# Reading an antibody interface with Peptidase M15A

The starting design is an antibody Fv modelled against Peptidase M15A, or possibly one domain of it.

Target sequence: MRTLFRVALGCVLSLGLLSPAEAVEKKKRHFFMKHDTTVAYTLQRVSVKANCFPDELKAILAHIAKQTGKKPVVTSGHRPRSGRSQHSHCFAADIRVPGVSEKKIVAAARSAPGIGGIGRYCNGIVHVDIGPKRTWNYC

Starting design: VH: QVQLVESGGGLVKPGGSLRLSCVSSGFDIDVFFISWVRQAPGGGLEWVANILVGFNLKYYVDSVKGRFTSSRDNTKNSLFLQLNSLRAEDTGIYYCTRLPFSPANWGQGTLVTVSS VL: DVVLTQSPLSLPVILGQPASISCRSSQSLVYSGGIIFLNWFQQRPGQSPRRLIYKGSNRDSGVPERFSGSGSGTDFTLEISRVEAEDVGIYYCMQTMQYPKTFGQGTKVEIK

In silico complex, binder last:
Amino acid sequence: MRTLFRVALGCVLSLGLLSPAEAVEKKKRHFFMKHDTTVAYTLQRVSVKANCFPDELKAILAHIAKQTGKKPVVTSGHRPRSGRSQHSHCFAADIRVPGVSEKKIVAAARSAPGIGGIGRYCNGIVHVDIGPKRTWNYC
Amino acid sequence: QVQLVESGGGLVKPGGSLRLSCVSSGFDIDVFFISWVRQAPGGGLEWVANILVGFNLKYYVDSVKGRFTSSRDNTKNSLFLQLNSLRAEDTGIYYCTRLPFSPANWGQGTLVTVSS
Amino acid sequence: DVVLTQSPLSLPVILGQPASISCRSSQSLVYSGGIIFLNWFQQRPGQSPRRLIYKGSNRDSGVPERFSGSGSGTDFTLEISRVEAEDVGIYYCMQTMQYPKTFGQGTKVEIK
């Protein structure tokens, strides 16, 4: 079954231009449907370990990217020697989102299906993980 | 309300092709892993694919790699699964679902029959 | 590949009594102190599968409290505290820790 979604553009398209609302929707789709095969996040440095991120964590990062309109930058991933931290299991990411406040990142993370821990550090970094639901604020 | 509806199943001869569709509502398919799971007649469940199409993350079970591909339907909130070079062992009910996310919602399934 | 072995494969049950299904994994699905990558599904006769339990012990939305998941490492259990007639069907465990994702063989639950 194929259903074509069509936007009624009447006289708005008579000059070959999209309406402002239509342009915004296309920009959002283009962001997530770009030709290059990129993941939902970037790494701050090559030394950041993220190759073991489970699908659940990748999807949380994708959700944050969609909600904020920008890819998160992972500043810390797998930290094997971090004890009881979810980072020790490769279940957590510390992230920045360029130009987006911690409060907005937390709001985006809070709405992500499967979200576990959310932590603020008041330095532009937010922690997200797939563990037990909990929040903290080290401001 | 989250819903998924599969379609595009049918009867084909070995070597044939089908295109399955997973149409979703109540969520943005671009930022969720959509899983394809199939069930042979009288058999158990087999994971087939995990697709996060908005970010081109695609994983397939070895038996279908190179034969099955996925793509986004740019006109609606849906995902295509293209089944090429079909074999008799591909026969079964194909489900799409949001795994491992909560809530996990399953469609009703679409039957693929590959027979001479 | 991670192999999941369910026991028993056929489970006759008595209404109102407890029932228990075992799932054993060929590899750990839990890292020490970490997340459990095991889910449980129910498939009633003629219906699509329905997730009951995710992350080892979390009930999915709308799942009755009589269902509970437990276990760690390689050994996991689904329990039904008091079996009801609608609990008839096939139950599957599934691991999501590594690709390929794999299911157990299924356990058919029937009323005696």
């Amino acid at each position: 079954m194929r259903t074509l979604f069509r936007v009624a553009l009447g006289c708005v398209l008579s000059l070959g231009l999209l309406s402002p609302a239509e342009a915004v929707e296309k920009k959002k789709r283009h962001f997530f449907m770009k030709h290059d095969t990129t993941v939902a996040y970037t790494l701050q440095r090559v030394s950041v370990k993220a190759n073991c991120f489970p699908d659940e964590l990748k999807a949380i990062l994708a959700h944050i990217a969609k909600q904020t309109g920008k890819k998160p930058v992972v500043t810390s991933g797998h930290r094997p020697r971090s004890g009881r931290s979810q980072h020790s299991h490769c279940f957590a990411a510390d992230i920045r989102v360029p130009g987006v406040s911690e409060k907005k990142i937390v709001a985006a993370a809070r709405s992500a299906p499967g979200i576990g821990g959310i932590g603020r550090y008041c330095n532009g970094i937010v922690h997200v993980d797939i563990g037990p639901k909990r929040t903290w604020n080290y401001c | 309300q989250v819903q998924l509806v599969e379609s595009g199943g049918g009867l084909v001869k070995p070597g044939g092709s089908l295109r399955l569709s997973c149409v979703s509502s109540g969520f943005d398919i671009d930022v969720f892993f959509i899983s394809w799971v199939r069930q042979a007649p009288g058999g158990g469940l087999e994971w087939v694919a995990n697709i996060l199409v908005g970010f081109n993350l695609k994983y397939y079970v070895d038996s279908v790699k190179g034969r099955f591909t996925s793509s986004r339907d740019n006109t609606k909130n849906s995902l295509f699964l293209q089944l090429n070079s079909l074999r008799a062992e591909d026969t079964g009910i194909y489900y799409c679902t949001r795994l491992p996310f909560s809530p996990a919602n399953w469609g009703q399934g679409t039957l693929v029959t590959v027979s001479s | 590949d991670v192999v999941l072995t369910q026991s028993p494969l056929s489970l006759p049950v008595i209404l109102g009594q407890p029932a228990s299904i075992s799932c054993r994994s060929s590899q750990s699905l839990v890292y020490s102190g970490g997340i459990i990558f095991l889910n449980w599904f129910q498939q009633r006769p003629g219906q699509s599968p329905r997730r009951l339990i995710y992350k080892g012990s979390n009930r999915d939305s709308g799942v009755p409290e009589r269902f509970s998941g437990s276990g760690s490492g390689t050994d996991f259990t689904l329990e039904i505290s008091r079996v009801e007639a609608e609990d008839v069907g096939i139950y599957y465990c599934m691991q999501t820790m590594q690709y390929p994702k794999t299911f157990g063989q299924g356990t058919k639950v029937e009323i005696k």

Numbering is sequential along each chain. Residues labelled heavy or light are the binder's, and all others are the target's. All structures and binding changes here are computed, and none is confirmed by measurement.

The heavy chain lies along the target's helical stretch from Asp55 to Lys66, with heavy Phe33, Phe55 and Phe101 against its alanines. Heavy Asn50, light Tyr99 and light Lys101 converge on Asp55, while light CDR-L1 reaches His89 and Phe91. Each variant is built on, and compared with, the best design so far, called the working design.

## 1. Heavy position 101

Problem: With asparagine in place of heavy Phe101, does the variant still hold onto the target as well as before?

Solution: No, it is predicted to hold on less well. In CDR-H3, the ring rests on Ala59 and Pro113, whereas the variant has no reliable placement. A small polar amide probably covers these nonpolar residues poorly.

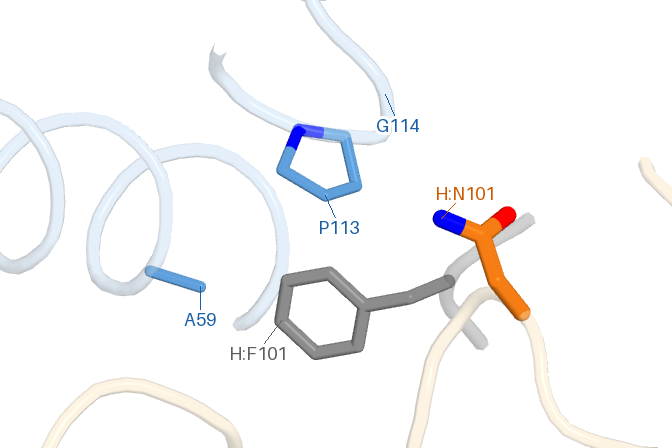
Asparagine in place of heavy Phe101 near Ala59, Pro113 and Gly114, with the old side chain gray, the new one orange and target residues blue. These views use one predicted model apiece and draw its polar contacts as dashes; the text follows the consensus of the predictions, so the two can differ.

## 2. Heavy position 52

Problem: Is phenylalanine in place of heavy Leu52 deleterious to binding?

Solution: Yes, it is predicted to be severely deleterious. This CDR-H2 leucine only grazes Ala62, yet with phenylalanine the binder's position becomes uncertain. The site may need a particular shape that a rigid ring cannot match.

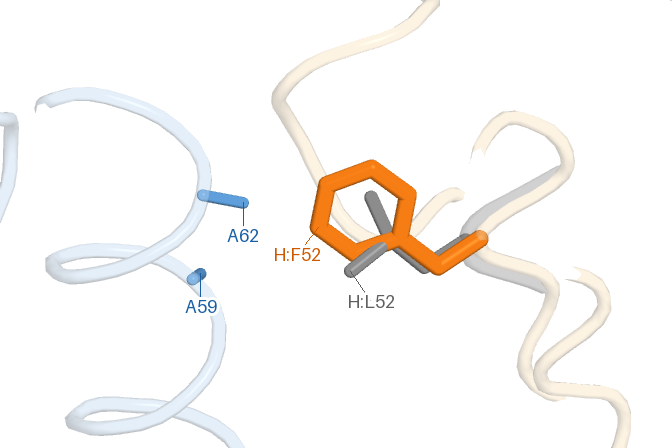
Phenylalanine in place of heavy Leu52, overlaid on the earlier pose beside Ala59 and Ala62.

## 3. Heavy position 32

Problem: Is the variant with tyrosine in place of heavy Phe32 a stronger binder?

Solution: No, it is predicted to bind about as well. Either ring in this CDR-H1 position leans on Pro113, although the pose shifts. The added hydroxyl finds no evident partner, and the working design stays unchanged.

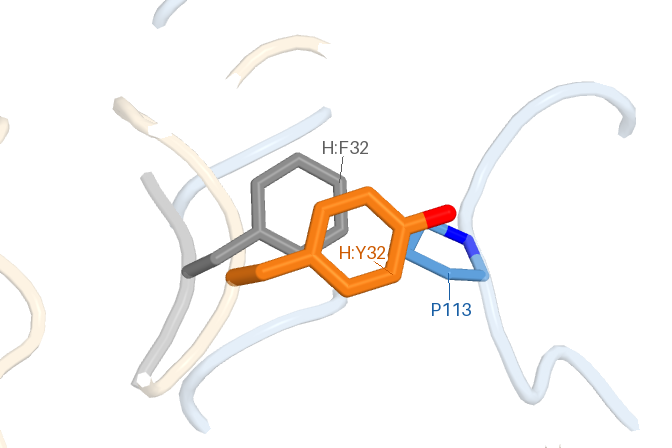
Tyrosine in place of heavy Phe32, beside Pro113.

## 4. Heavy position 31 and light position 36

Problem: If we put threonine in place of heavy Val31 and serine in place of light Ile36, do we lose affinity?

Solution: No, we are predicted to gain it. The valine touches His63 and Lys66, while the threonine meets Pro113 in a shifted pose. Neither residue at light 36 touches the target consistently.

Heavy Leu52 now contacts Ala59, heavy Pro100 contacts Asp55, and light Tyr31 contacts Cys52. Lost are the salt bridge from heavy Asp28 to Lys66 and the packing of light Ile35 on Ile130 and light Tyr99 on Asp55. The new seating may suit the target better, but neither substitution can be credited alone. Both enter the working design.

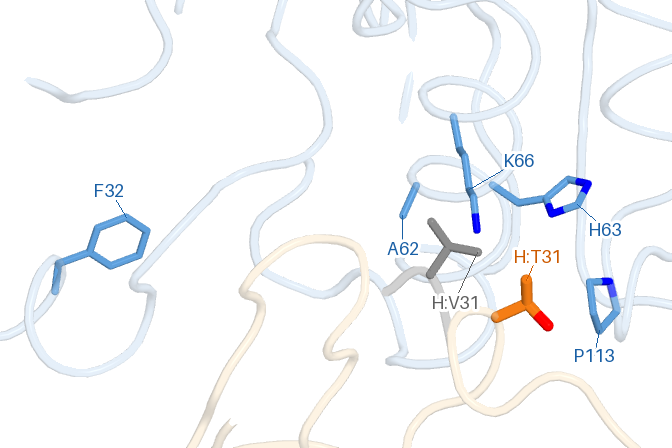
Threonine in place of heavy Val31, with the target's Phe32, Ala62, His63, Lys66 and Pro113.

## 5. Heavy position 100

Problem: With phenylalanine in place of heavy Pro100, does the variant hold on as well as before?

Solution: No, its predicted hold is much weaker. The CDR-H3 proline sits against Asp55 and Glu56, and without it no dependable pose emerges. A bulky ring may crowd these acidic residues, and the loop may miss proline's stiffness.

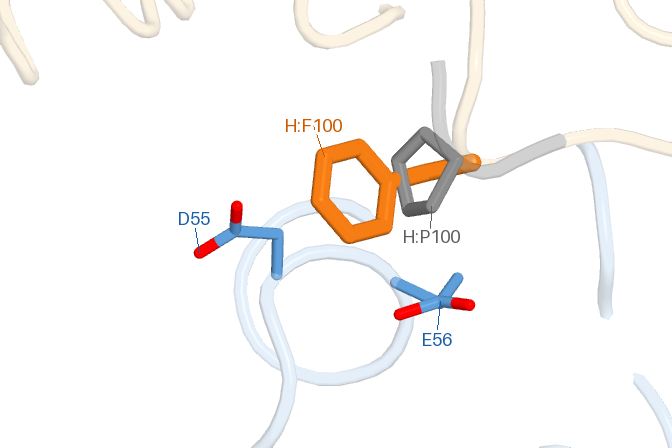
Phenylalanine in place of heavy Pro100, overlaid on the earlier pose beside Asp55 and Glu56.

## 6. Heavy position 52

Problem: Is valine in place of heavy Leu52 deleterious to binding?

Solution: Yes, strongly so in the prediction. Leucine rests on Ala59, but the valine variant cannot be placed with confidence. Since both larger and smaller hydrophobic replacements fare badly, leucine's length and shape seem to matter.

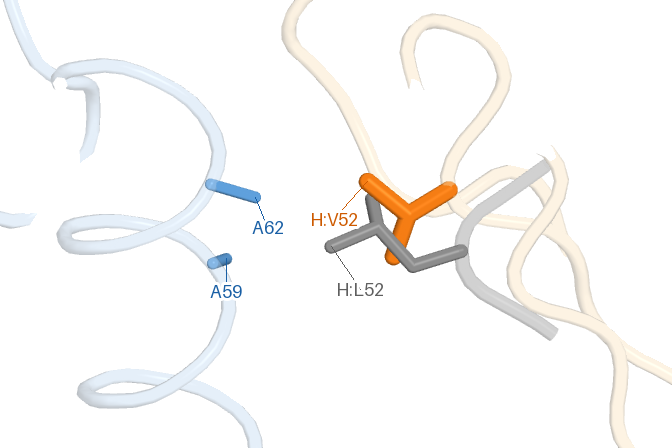
Valine in place of heavy Leu52, near Ala59 and Ala62.

## 7. Heavy position 50

Problem: Is the variant with glycine in place of heavy Asn50 a stronger binder?

Solution: No, it is computed to be weaker. The CDR-H2 asparagine hydrogen-bonds to Asp55, whereas glycine has no side chain to offer. Heavy Asp28 regains its salt bridge to Lys66, apparently without making up for that loss.

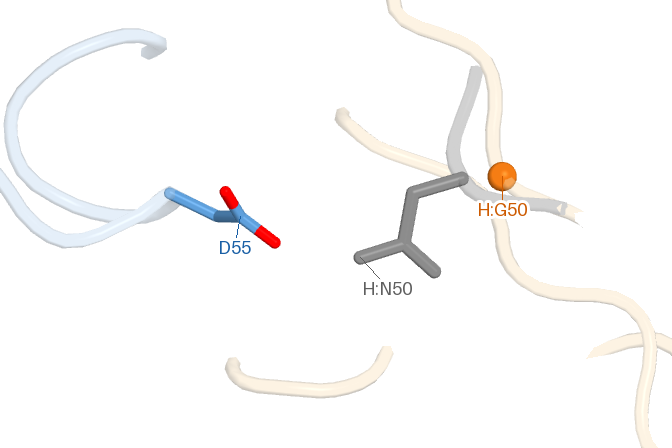
Glycine in place of heavy Asn50, beside Asp55.

## 8. Heavy position 32

Problem: If we put tyrosine in place of heavy Phe32 in the present working design, do we lose affinity?

Solution: No, predicted affinity rises. Both rings lie against Pro113, and heavy Leu52 loses its contact with Ala59, so the contacts do not explain the gain. This substitution was neutral earlier, suggesting that its value depends on its surroundings, which now include heavy Thr31. The tyrosine is carried forward.

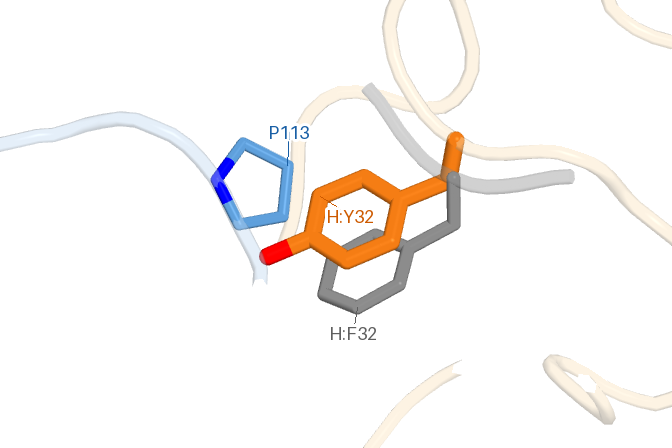
Tyrosine in place of heavy Phe32, next to Pro113.

## 9. Heavy position 101

Problem: With asparagine in place of heavy Phe101 in this background, does the variant hold on as well as before?

Solution: No, it is expected to hold on far less well. Packing against Ala59 and Pro113 gives way to a faint brush with Gly114. Light Tyr31 gains contact with His89, but light Ser32 loses a hydrogen bond to His78. The uncovered nonpolar patch is the likely cost.

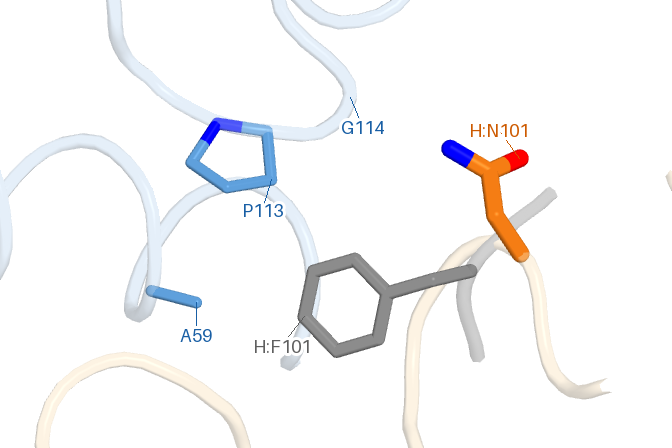
Asparagine in place of heavy Phe101, with Ala59, Pro113 and Gly114.

## 10. Light position 101

Problem: Is tyrosine in place of light Lys101 deleterious to binding?

Solution: Yes, the predicted harm is large. The CDR-L3 salt bridge to Asp55 becomes a hydrogen bond, and a neutral hydroxyl probably compensates the acid's charge poorly. Heavy Leu57 picks up Val39, but heavy Tyr59 loses its hydrogen bond to Lys58 and heavy Phe101 leaves Pro113.

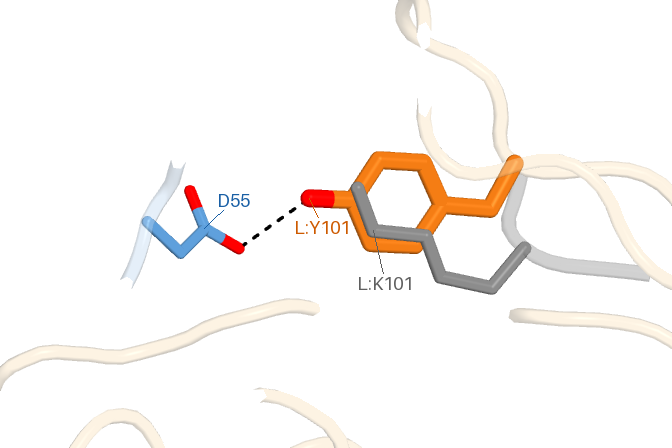
Tyrosine in place of light Lys101, beside Asp55.

## 11. Light position 32

Problem: Is the variant with glutamine in place of light Ser32 a stronger binder?

Solution: No, it is modelled as weaker. In the working design, this CDR-L1 serine touches Pro80 and hydrogen-bonds to His78 and the Ser88 backbone. Glutamine keeps no lasting contact, perhaps because it is too long for such close quarters.

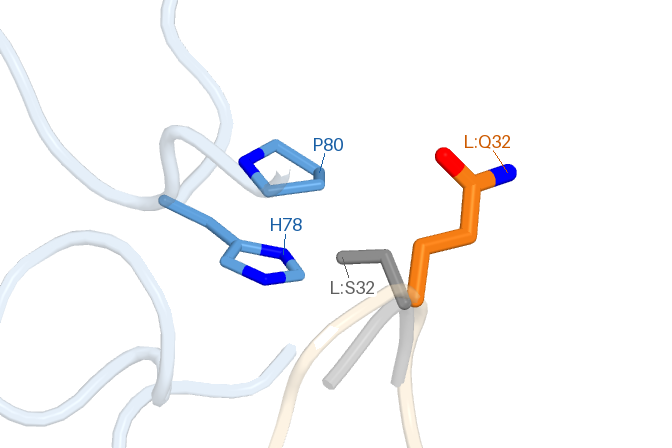
Glutamine in place of light Ser32 near His78 and Pro80, with the old binder overlaid on the new pose.

## 12. Heavy position 100

Problem: If we put phenylalanine in place of heavy Pro100 now, do we lose affinity?

Solution: Yes, predicted affinity falls sharply. Proline here contacts Glu56, and the variant again lacks a trustworthy pose. The repeat supports a need for a compact or rigid residue.

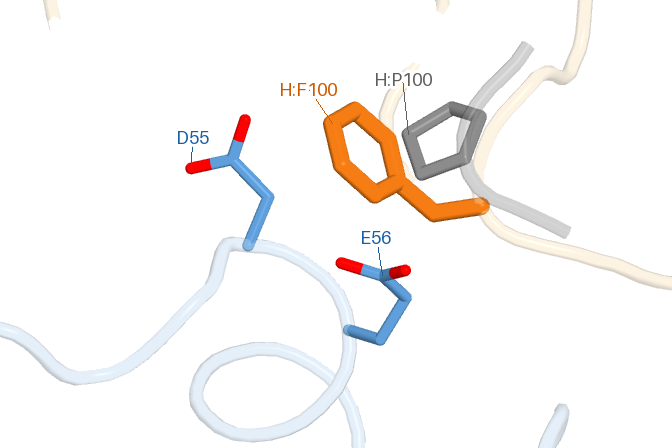
Phenylalanine in place of heavy Pro100, superimposed on the earlier pose near Asp55 and Glu56.

## 13. Heavy position 55

Problem: With leucine in place of heavy Phe55, does the variant hold on as well as before?

Solution: No, it is predicted to hold on less well. The CDR-H2 ring spans Ala40, Ala62, Ala65 and Lys66. In a shifted pose, leucine touches Ala40, Tyr41, Lys58 and Ala62 and makes a backbone-to-backbone hydrogen bond with Ala40.

Heavy Thr31 gains Lys66, and heavy Leu52 and Leu57 gain Lys58, but light Tyr31 leaves Cys52 and light Ser32 leaves His78 and Pro80. The broad ring may seat the whole binder better, despite leucine's new contacts.

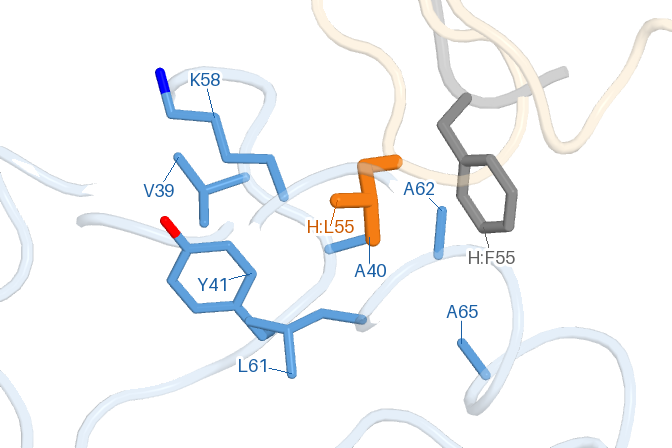
Leucine in place of heavy Phe55, among Ala40, Tyr41, Lys58, Ala62 and Ala65.

## 14. Light position 34

Problem: Is arginine in place of light Gly34 deleterious to binding?

Solution: No, it is predicted to be advantageous. The CDR-L1 glycine scarcely reaches His89, and arginine has no stable target contact, so the benefit may come indirectly through loop shape.

Heavy Phe101 gains packing on Glu56, light Tyr31 on His89, and light Ser32 on Ser88. Meanwhile, light Ser32 gives up His78 and Pro80, and heavy Asp30 loses a salt bridge to Lys66. The arginine joins the working design.

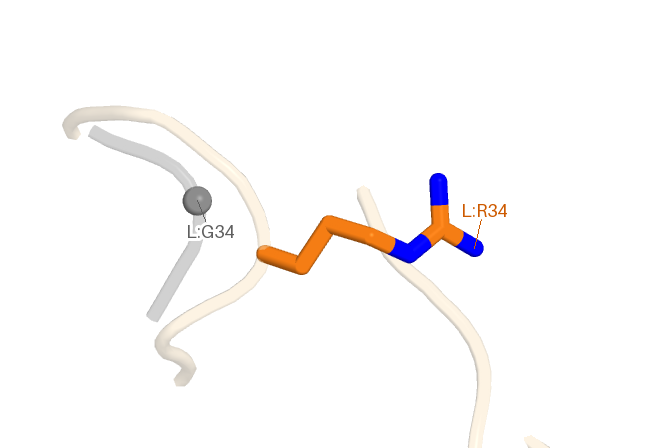
Arginine in place of light Gly34, with the old binder overlaid on the new pose and no target residue close enough to draw.

## 15. Heavy position 101

Problem: Is the updated design a stronger binder with asparagine in place of heavy Phe101?

Solution: No, it is computed to be far weaker. The ring covers Glu56, Ala59 and Pro113, while asparagine only skims Pro113 and Gly114. The pose moves and heavy Asp30 pairs with Lys66, but heavy Thr31, Phe33 and Phe55 lose Pro113, Ala59 and Lys66, respectively. The ring seems to anchor its neighbours too.

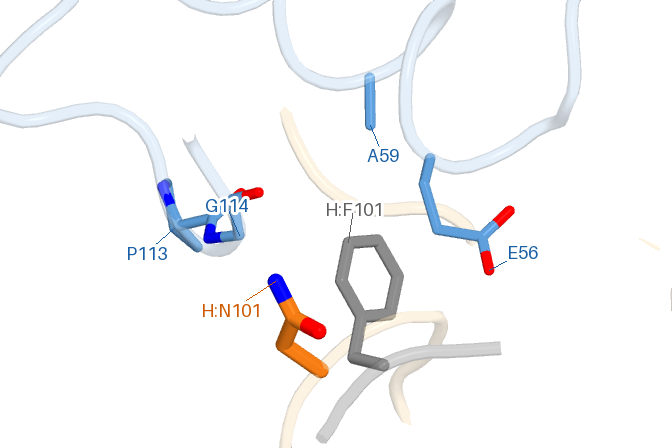
Asparagine in place of heavy Phe101, with Glu56, Ala59, Pro113 and Gly114.

## 16. Light position 101

Problem: If we put tyrosine in place of light Lys101 in this background, do we lose affinity?

Solution: Yes, expected affinity drops steeply. A hydrogen bond again replaces the Asp55 salt bridge. Heavy Asp30 pairs with Lys66 and heavy Thr31 touches His63, but heavy Phe33 loses Ala59, heavy Phe55 loses Lys66, and light Tyr31 loses His89. Both tests suggest that Asp55 needs a positive partner.

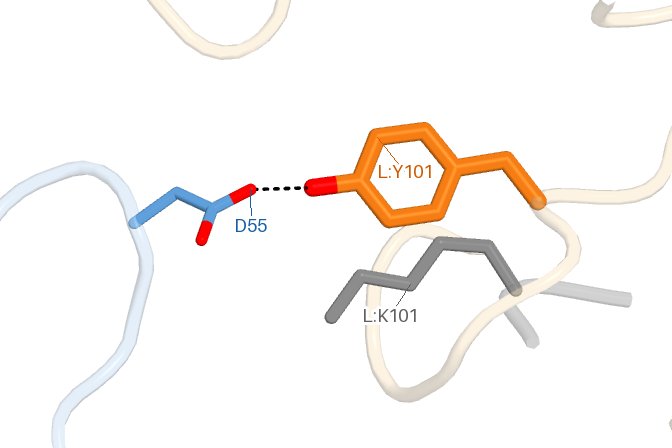
Tyrosine in place of light Lys101, next to Asp55.

## The resulting design

The best design is variant 14, which carries heavy Thr31 and Tyr32 with light Arg34 and Ser36. It is predicted to bind far better than the start, with a confidently modelled interface.

Its sequence: VH: QVQLVESGGGLVKPGGSLRLSCVSSGFDIDTYFISWVRQAPGGGLEWVANILVGFNLKYYVDSVKGRFTSSRDNTKNSLFLQLNSLRAEDTGIYYCTRLPFSPANWGQGTLVTVSS VL: DVVLTQSPLSLPVILGQPASISCRSSQSLVYSGRISFLNWFQQRPGQSPRRLIYKGSNRDSGVPERFSGSGSGTDFTLEISRVEAEDVGIYYCMQTMQYPKTFGQGTKVEIK

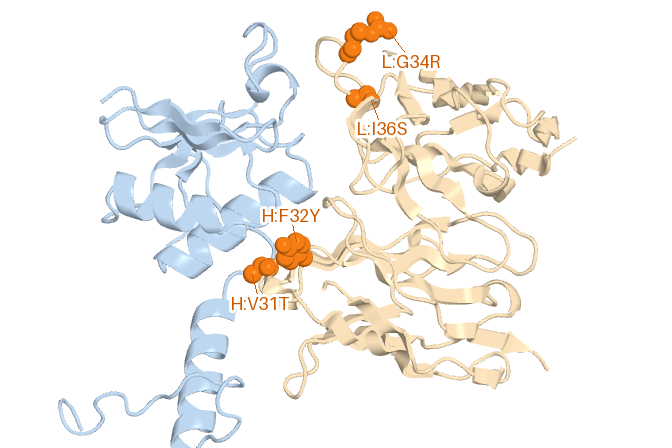
The final complex, with the target pale blue, the binder pale orange and the changed side chains as orange spheres.

## What this target wants

The predictions favor surrounding Asp55 with a positive charge at light 101 and hydrogen-bonding side chains at heavy 50 and light 99. Along the helix, they favor aromatic rings at heavy 101, over Ala59 and Pro113, and at heavy 55, over Ala62 and Ala65. Leucine suits heavy 52, and proline suits heavy 100.

Near Pro113, heavy Tyr32 is favored once heavy Thr31 and light Ser36 are present. In CDR-L1, the predictions prefer a small serine at light 32 and arginine at light 34, though the latter seems to act indirectly. Light Tyr31, Ile35 and Phe37 cover the region around His89 and Phe91, but were not varied.

The predictions argue against shrinking the rings at heavy 55 and 101, resizing heavy Leu52, adding bulk at heavy 100 or light 32, and weakening the partners of Asp55. A salt bridge to Lys66 appears dispensable, as it vanishes in improved variants and returns in poorer ones.